# A nanobody against a helix-turn-helix protein from Fibrobacteraceae

Target, the helix-turn-helix protein or possibly one domain of it: MKTLDSFGSYISEKRRERGLSLRRFAELIGKAPSYVCDIEKGKKNPVEKDFLEKIANVLNLLENEKNKLFDLSANARRDVAPTDLTEYIKATPLAAIALRSAKSSKITDEQWRKIIDIIQKVK

Starting nanobody, numbered sequentially rather than by an antibody scheme: DVQLQESGGGLVQAGGSLRLSCAASGSNASDFDFGWWRQAPGKEREFVARITDSGDTYLADSVKGRFTISIDSAENTLALQMNRLKPEDTAVYYCFAVNTRNYWGQGTQVTVSS

Folding the sequences together gives this model.
């Protein structure tokens, strides 16, 4: 069964897949084991770029895994964007898929205008 | 600064054995965990094995009982003993070293024929 990923559960999963004990992982990233335990339980939500990169290095994350780590960290920061947009994107998985697809396909402004027209027609 | 060079890859029949080696060179190799990842054609890179600086070992479920990881501290070499090889073990095998930074070798091809 695929569960929803959180920042802490993602780190815990990747750490265990690589055979890293919580204590050894904490040592490699320069933190106390209790701090790592709090991260994995979701009680701490680090967002500093340099620290996230250290985690990614120690876990040997692939580029797409590193991107996911950064995305999950950003999701843990609740007051970065307007609440209604954040809640809509979180409740609407297809919206996130569409945005990533538009980014990877390098959708032009003209194509976006057509998409906006379609959305506004639903009113 | 650590440099890693793999050797021992090649073609082997299913059921056979192969031993990969990884020579580590650099000024200071203490505090590193070492290990192996692999990437099969058309698949994502996959963790294989890890050995810590204290000698604790960890193997992926897909290779437990067939592969053994070890380190010769006198020769500063990492080894992966691969027994009872299967066609699905065919991949490029990468040696890695990690502390606060990670280092990778160039990879060595292992091909297991039926």
């Amino acid at each position: 069964m695929k569960t929803l990923d959180s920042f802490g559960s993602y780190i815990s999963e990747k750490r265990r897949e690589r055979g890293l004990s919580l204590r050894r992982f904490a040592e490699l990233i320069g933190k106390a084991p209790s701090y790592v335990c709090d991260i994995e339980k979701g009680k701490k939500n680090p967002v500093e770029k340099d620290f996230l990169e250290k985690i990614a290095n120690v876990l040997n994350l692939l580029e797409n895994e590193k991107n996911k780590l950064f995305d999950l960290s950003a999701n843990a920061r609740r007051d970065v964007a307007p609440t209604d947009l954040t809640e809509y994107i979180k409740a609407t998985p297809l919206a996130a898929i569409a945005l990533r697809s538009a980014k990877s396909s390098k959708i032009t402004d003209e194509q976006w205008r057509k998409i906006i027209d379609i959305i506004q027609k639903v009113k | 600064d650590v440099q890693l060079q793999e050797s021992g890859g090649g073609l082997v029949q299913a059921g056979g054995s192969l031993r990969l080696s990884c020579a580590a060179s650099g000024s200071n190799a203490s505090d590193f965990d070492f290990g192996w990842w692999r990437q099969a054609p058309g698949k994502e890179r996959e963790f294989v094995a890890r050995i810590t600086d204290s000698g604790d070992t960890y193997l992926a479920d897909s290779v437990k009982g067939r592969f053994t990881i070890s380190i010769d501290s006198a020769e500063n070499t990492l080894a992966l003993q691969m027994n009872r090889l299967k066609p699905e073990d065919t991949a490029v095998y990468y040696c890695f070293a990690v502390n606060t930074r990670n280092y990778w070798g160039q990879g060595t091809q292992v091909t297991v024929s039926s």

Every structure and every statement about binding here comes from computation, not from experiment.

## 1. Y58F and R101N

In the starting design, the first incumbent, Tyr58 of CDR2 rests against the target's loop residue Gly19, while Arg101 of CDR3 has no steady target contact. This mutant removes the hydroxyl from the former and the charge from the latter.

The modelled interaction gets stronger, and both replacements carry forward. Phe58 packs on the target's Arg18 as well as Gly19, and Asn101 just grazes its Asn57. A plain ring may suit the flat backbone at a glycine, and shedding a positive charge may help against an arginine-rich site, but the two effects cannot be separated.

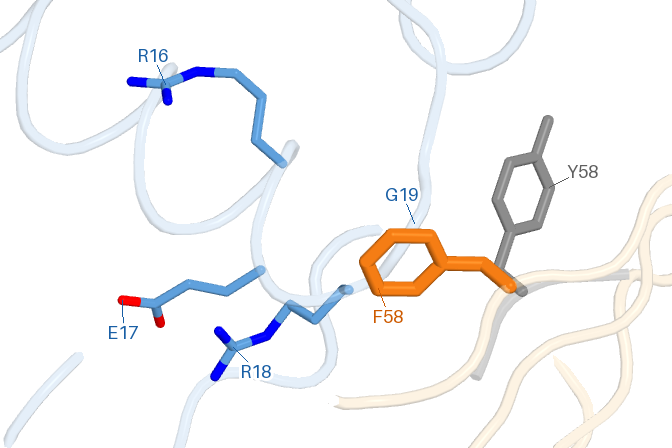
Y58F near the target's Arg16, Glu17, Arg18 and Gly19, with the old side chain gray, the new one orange and target residues blue. Here and below, any dashes link polar atoms that lie close in one sampled model; a bond that most other predictions lack is treated as absent in the text.

## 2. T52Q and T100G

Thr52 in CDR2 makes no lasting contact, and Thr100 in CDR3 only brushes the target's helical residues Leu28, Asn57 and Val58. One is lengthened to an amide, and the other loses its side chain.

The pair strengthens the modelled interaction and joins the incumbent. Gln52 hydrogen-bonds to the target's Ser21, backbone included, and packs on Arg24. Gly100 lightly touches the same residues as before, plus Lys54. Elsewhere in the binder, Asp33 gains packing on Arg24, while Phe58 loses its contact with Arg18. Glutamine's reach is a plausible source of the gain, though glycine may also let CDR3 settle more easily.

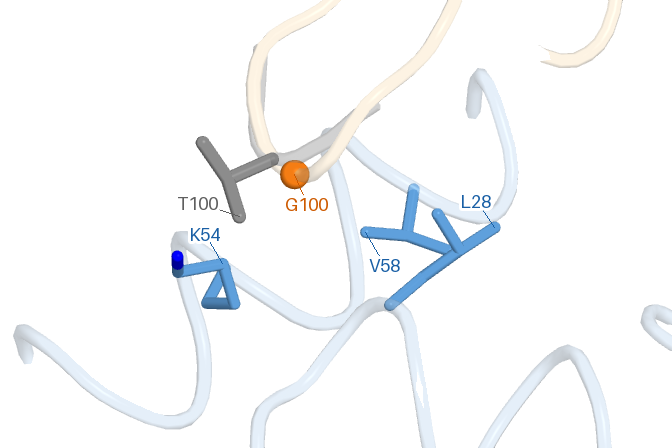
T100G beside the target's Leu28, Lys54 and Val58.

## 3. Q52E and D53L

Both replacements fall in CDR2. The binder's Gln52 bonds to Ser21 and lies against Arg24. Its Asp53 packs on that same arginine and forms a salt bridge with it, though close to the like charge of the target's Glu27.

The modelled interaction becomes far weaker, so the incumbent stays. No reliable pose emerges. Leucine would relieve any repulsion from Glu27 but forfeit the salt bridge, and glutamate would put a charge where a neutral amide was. Either could be responsible.

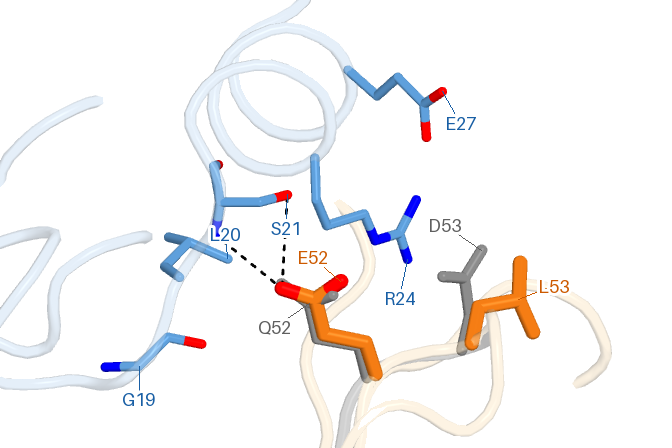
Q52E and D53L near the target's Gly19, Leu20, Ser21, Arg24 and Glu27.

## 4. D33N and G100R

Asp33 in CDR1 packs on the target's Arg24 and pairs with its charge. Gly100 sits lightly against the target's Leu28, Lys54, Asn57 and Val58. The mutant neutralizes the aspartate and gives the glycine position a long, basic side chain.

A much weaker modelled interaction follows, and neither replacement is kept. The binder cannot be placed with confidence. Asparagine has aspartate's shape but cannot form a salt bridge, while Arg100 would bring bulk and positive charge toward Lys54, so there are two reasonable suspects.

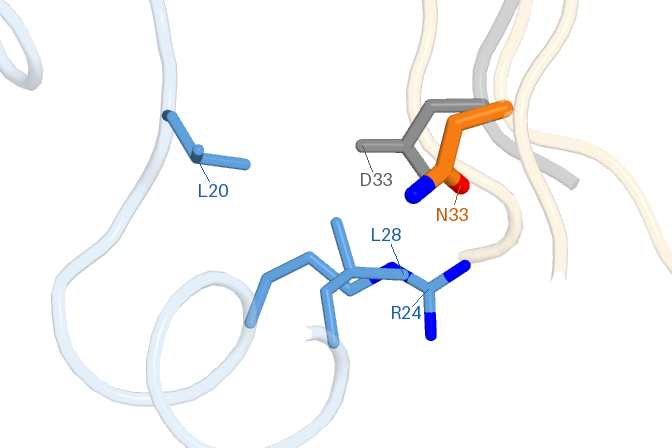
D33N laid onto the incumbent's pose, with the target's Leu20, Arg24 and Leu28.

## 5. R50Y and V98L

Arg50 of CDR2 lies along the target's Gly19 and Leu20, and Val98 of CDR3 packs on its Val58. They become an aromatic ring and a larger aliphatic group, respectively.

The incumbent holds, as the modelled interaction weakens sharply. There is no trustworthy pose to inspect. A rigid tyrosine may not follow the target loop as flexible arginine does, or leucine may overfill the space beside Val58.

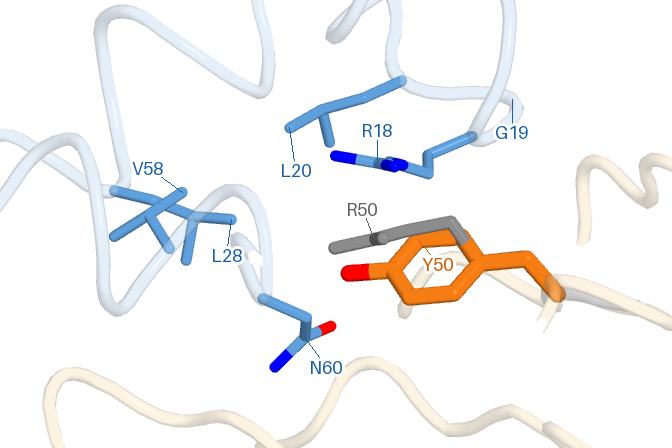
R50Y laid onto the incumbent's pose, with the target's Arg18, Gly19, Leu20, Leu28, Val58 and Asn60.

## 6. D33S

This mutant changes only the binder's Asp33, which packs against and salt-bridges the target's Arg24. Serine is polar too, but shorter and uncharged.

That alone makes the modelled interaction far weaker, and Asp33 stays. The prediction settles on no clear binding arrangement. The likely cause is the missing carboxylate, which would also fit the result with asparagine in mutant 4. Asp53 evidently cannot compensate, although it pairs with the same arginine in the incumbent.

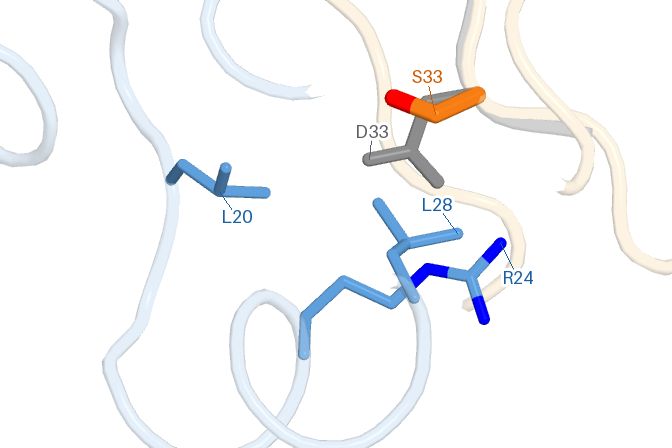
D33S laid onto the incumbent's pose, near the target's Leu20, Arg24 and Leu28.

## 7. F96Y

Phe96, at the base of CDR3, makes only glancing contact with the target's loop residue Asn60. Tyrosine adds a hydroxyl to the tip of the ring.

The modelled interaction turns out much weaker, and the replacement is dropped. Tyr96 does pack on Asn60, but the binder's Asp31 loses its backbone hydrogen bond to Arg24. The hydroxyl may nudge the binder out of register, gaining one contact at the expense of another, although these changes hardly account for so large a loss.

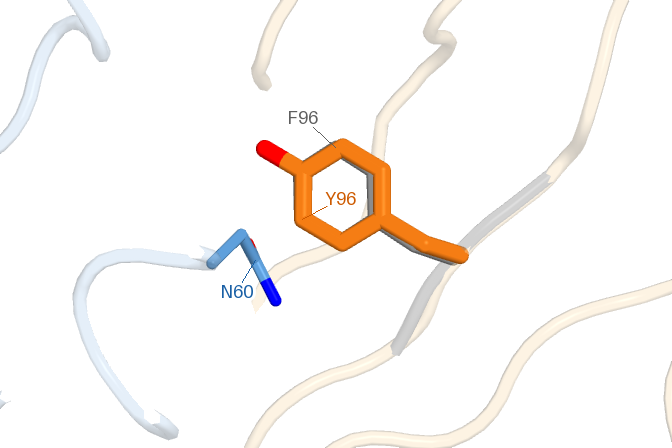
F96Y next to the target's Asn60.

## 8. N28I and F58H

The binder's Asn28, in CDR1, has no regular contact with the target, while its Phe58 covers Gly19. The first becomes hydrophobic, and the second takes a smaller, more polar ring.

Together they greatly weaken the modelled interaction, leaving the incumbent in place. Ile28 still has no steady partner, His58 still packs on Gly19, and the binder's Asn102 even gains a hydrogen bond to Asn60. The contacts do not explain the result. Histidine may be too polar here, or isoleucine may alter the shape of CDR1.

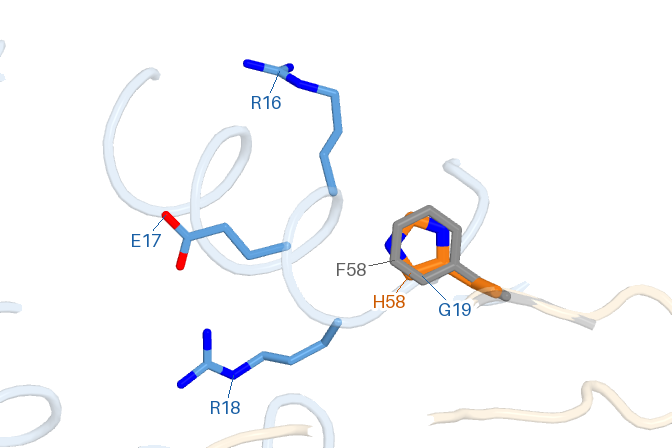
F58H near the target's Arg16, Glu17, Arg18 and Gly19.

## 9. D33N and F58Y

Asp33, a salt-bridge partner of the target's Arg24, is again changed to its amide. Phe58, which rests on the target's Gly19, returns to the starting tyrosine.

The modelled interaction is far weaker than the incumbent's, and the mutant is set aside. It has no dependable pose. Since tyrosine was compatible with a pose in the starting design, suspicion falls mainly on Asn33, though it is not tested alone. Every mutant that removes the charge at position 33 has ended this way.

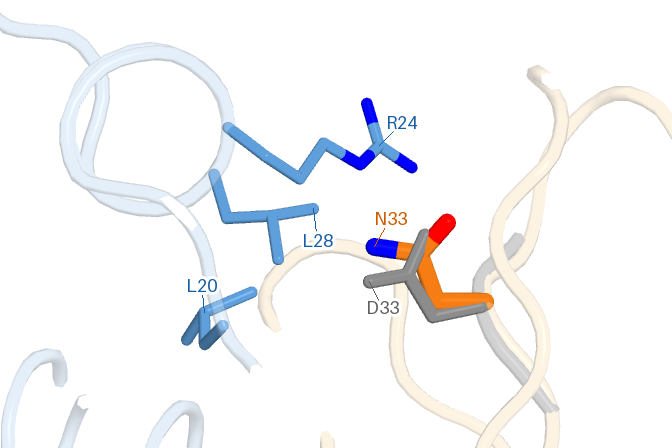
D33N laid onto the incumbent's pose, beside the target's Leu20, Arg24 and Leu28.

## 10. R50G

Here the binder's Arg50, which packs on the target's Gly19 and Leu20, loses its entire side chain.

The result is a much weaker modelled interaction, so arginine remains. The complex no longer takes a well-defined form. Arginine's long hydrocarbon stem can act as a packing surface, and removing it probably leaves a gap against the target loop. Glycine could also loosen the binder's own strand.

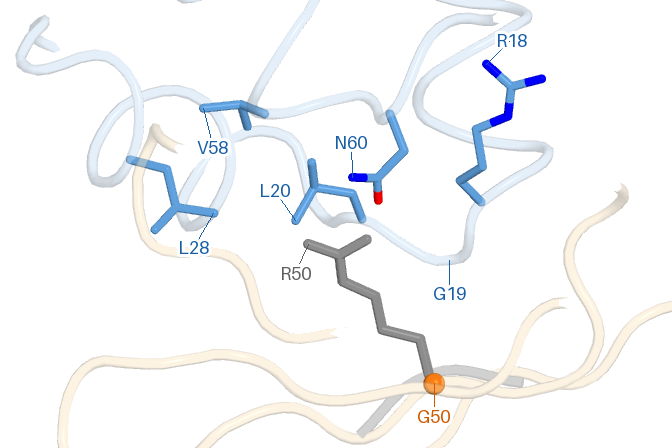
R50G laid onto the incumbent's pose, with the target's Arg18, Gly19, Leu20, Leu28, Val58 and Asn60.

## 11. G100I

The binder's Gly100 skims the target's Leu28, Lys54, Asn57 and Val58. Isoleucine offers this partly hydrophobic patch a branched, nonpolar side chain.

The modelled interaction gets weaker, and glycine is retained. Ile100 packs on Lys54 but gives up the other light contacts, and the binder's Asp53 picks up a salt bridge with the target's Arg23. The added bulk may hold CDR3 off the helices or restrict its backbone. That would fit the earlier gain when threonine, also branched near the backbone, gave way to glycine alongside T52Q.

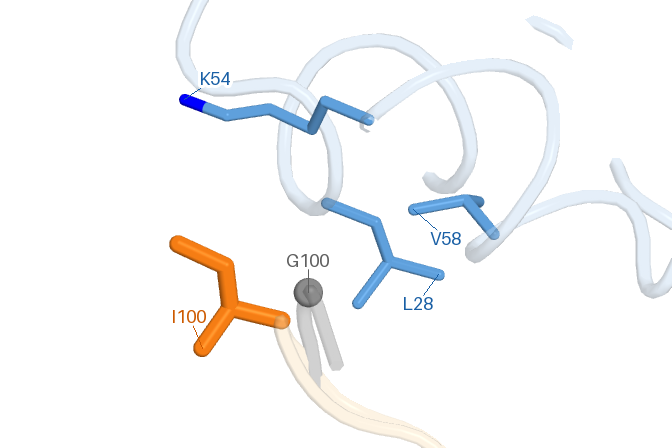
G100I by the target's Leu28, Lys54 and Val58.

## 12. F58D and F96W

Two binder phenylalanines change. Phe58, lying on the target's Gly19, becomes a small acid, and Phe96, at the fringe of its Asn60, becomes the larger tryptophan.

This mutant weakens the modelled interaction severely and is discarded. No convincing pose is found. Aspartate removes the ring from Gly19 and brings a negative charge toward the target's Glu17. Tryptophan enlarges a position that did not tolerate even an extra hydroxyl. Either explanation could suffice.

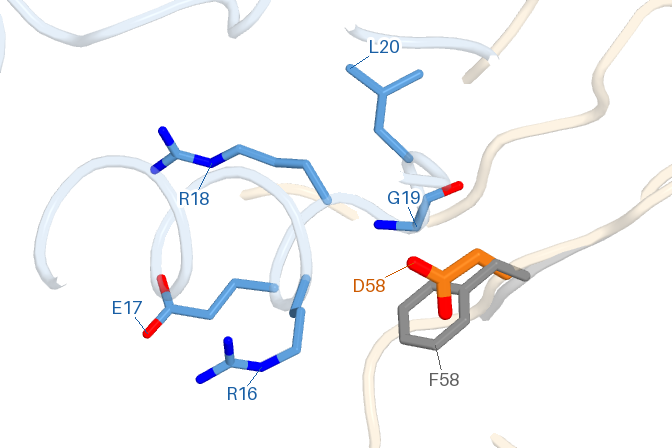
F58D laid onto the incumbent's pose, with the target's Arg16, Glu17, Arg18, Gly19 and Leu20.

## 13. R50I and G100E

Arg50, which runs along the target's Gly19 and Leu20, becomes a shorter hydrophobe. Gly100, in light contact with the patch around the target's Lys54, becomes an acid that could pair with that lysine.

Again the modelled interaction is far weaker, and the incumbent is unchanged. The binder's position is too uncertain to assign contacts. Isoleucine may lack arginine's reach and polar tip, and glutamate may crowd position 100 whatever its charge. Both readings agree with the earlier mutants at these positions.

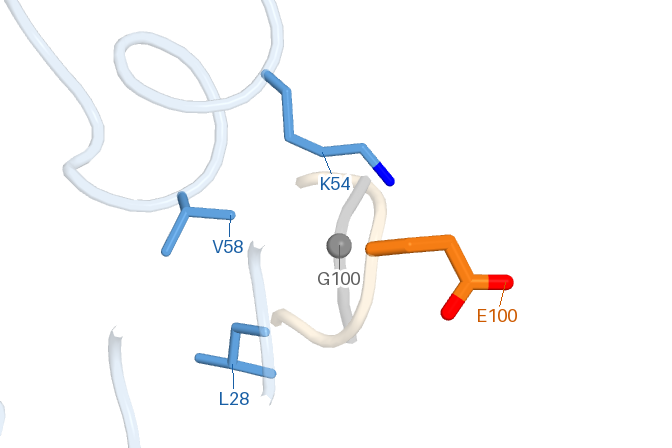
G100E laid onto the incumbent's pose, near the target's Leu28, Lys54 and Val58.

## 14. N102S

Asn102 in CDR3 packs on the target's Asn57 and hydrogen-bonds to its backbone. Serine keeps a polar group but shortens the side chain.

With serine the modelled interaction is weaker, and the replacement is not adopted. Ser102 keeps the backbone bond and adds hydrogen bonds to Asn57 and Asn60, while the binder's Val98 gains packing on Leu28. However, the packing on Asn57 disappears. That lost surface contact seems to matter more than the added bonds.

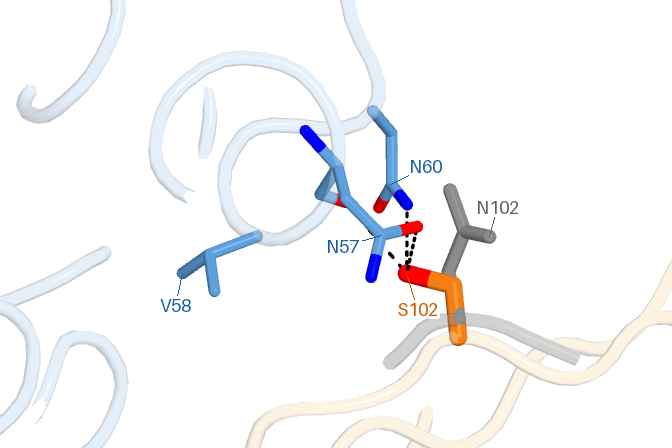
N102S with the target's Asn57, Val58 and Asn60.

## 15. N102Q

The same Asn102, packed against the target's Asn57 and bonded to its backbone, now keeps its amide and grows by one methylene group.

The modelled interaction gets stronger, making this mutant the new incumbent. Gln102 gives up the backbone bond but hydrogen-bonds to Asn57 and Asn60 while still packing on Asn57. The binder's Phe58 also regains contact with Arg18. Serine reached the same polar partners, so glutamine's advantage probably lies in bonding and packing at once.

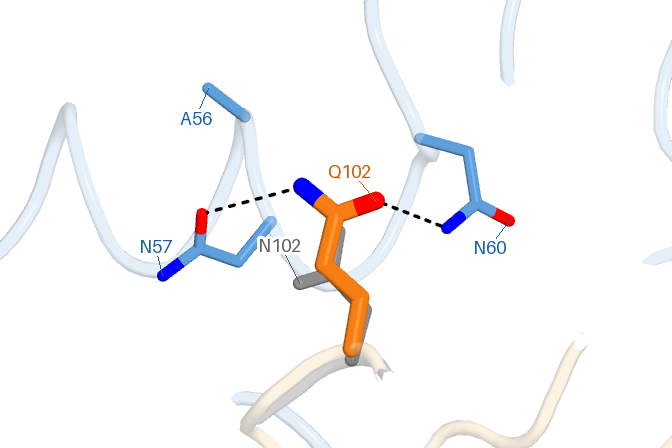
N102Q with the target's Ala56, Asn57 and Asn60.

## 16. Q52E

In the incumbent, Gln52 hydrogen-bonds to the backbone of the target's Ser21 and packs on Arg24. Glutamate has nearly the same shape and places a negative charge near that arginine.

The modelled interaction weakens drastically, so Gln52 stays. No pose can be trusted, and this replacement could by itself account for mutant 3. Glutamate cannot donate a hydrogen bond as the amide can. Yet the original threonine allowed a pose without any such bond, so the charge itself is probably costly, perhaps because the binder's Asp33 and Asp53 already surround Arg24.

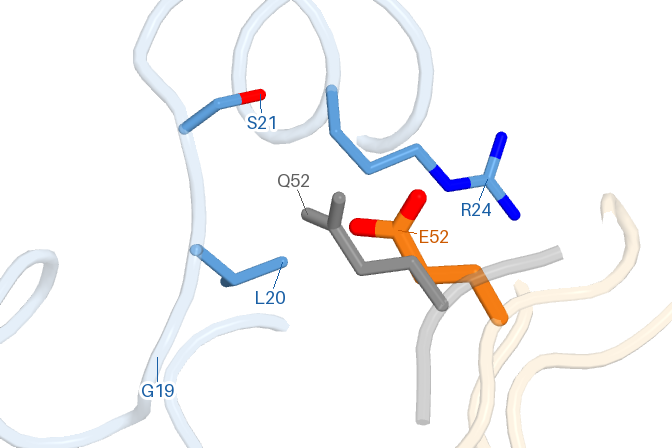
Q52E near the target's Gly19, Leu20, Ser21 and Arg24.

## 17. F32Y and Q52E

Phe32 in CDR1, which only grazes the target's Arg24, gains a hydroxyl. Gln52, in contact with Ser21 and Arg24, again becomes glutamate.

A far weaker modelled interaction leaves the incumbent standing. The pose is once more unresolved. Because Q52E does this on its own, the mutant shows only that Tyr32 does not rescue it.

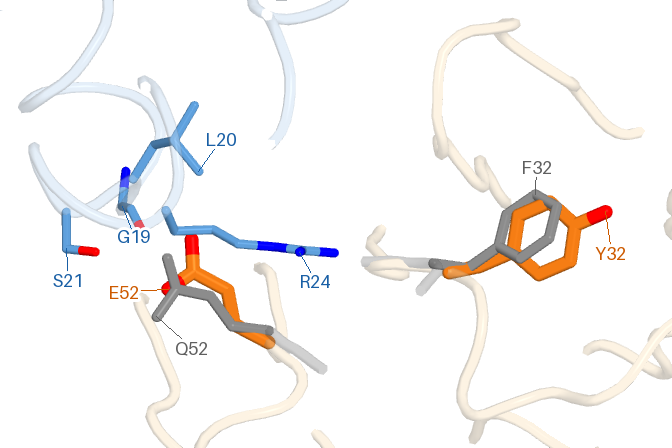
F32Y and Q52E laid onto the incumbent's pose, with the target's Gly19, Leu20, Ser21 and Arg24.

## What the predictions favor for this target

The best design is mutant 15, carrying T52Q, Y58F, T100G, R101N and N102Q. Its modelled interaction is far stronger than the starting design's, though the predicted interface is only moderately confident.

Final nanobody: DVQLQESGGGLVQAGGSLRLSCAASGSNASDFDFGWWRQAPGKEREFVARIQDSGDTFLADSVKGRFTISIDSAENTLALQMNRLKPEDTAVYYCFAVNGNQYWGQGTQVTVSS

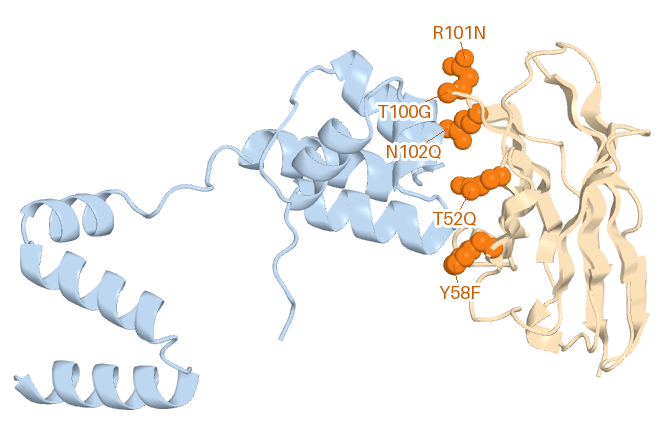
The final complex, with the target pale blue, the binder pale orange and side chains that differ from the start as orange spheres.

Around the target's Arg24, the predictions favor an acid at binder position 33 and a neutral amide at 52 that also reaches Ser21. Asp53 and the backbone of Asp31 engage the same arginine, though neither is tested alone.

Along the target's Arg18 to Leu20, they favor the long Arg50, which in the final model packs on Leu20 and bonds to the backbone of Arg18, and a nonpolar ring at 58, though that position never changes alone. The framework's Trp37 and Phe47 add packing on Arg18.

At the target's Asn57 to Asn60, they favor glutamine at 102, long enough to pack as well as hydrogen-bond, with glycine at 100 and phenylalanine at 96. The binder's Val98 covers Val58, its Trp37 and Trp104 lie against Asn60, and its Glu44 meets Leu62.

The predictions argue against neutralizing position 33, putting an acid at 52, replacing Arg50, shortening 102, or adding bulk at 96 or 100, even where the replacement brings a new contact.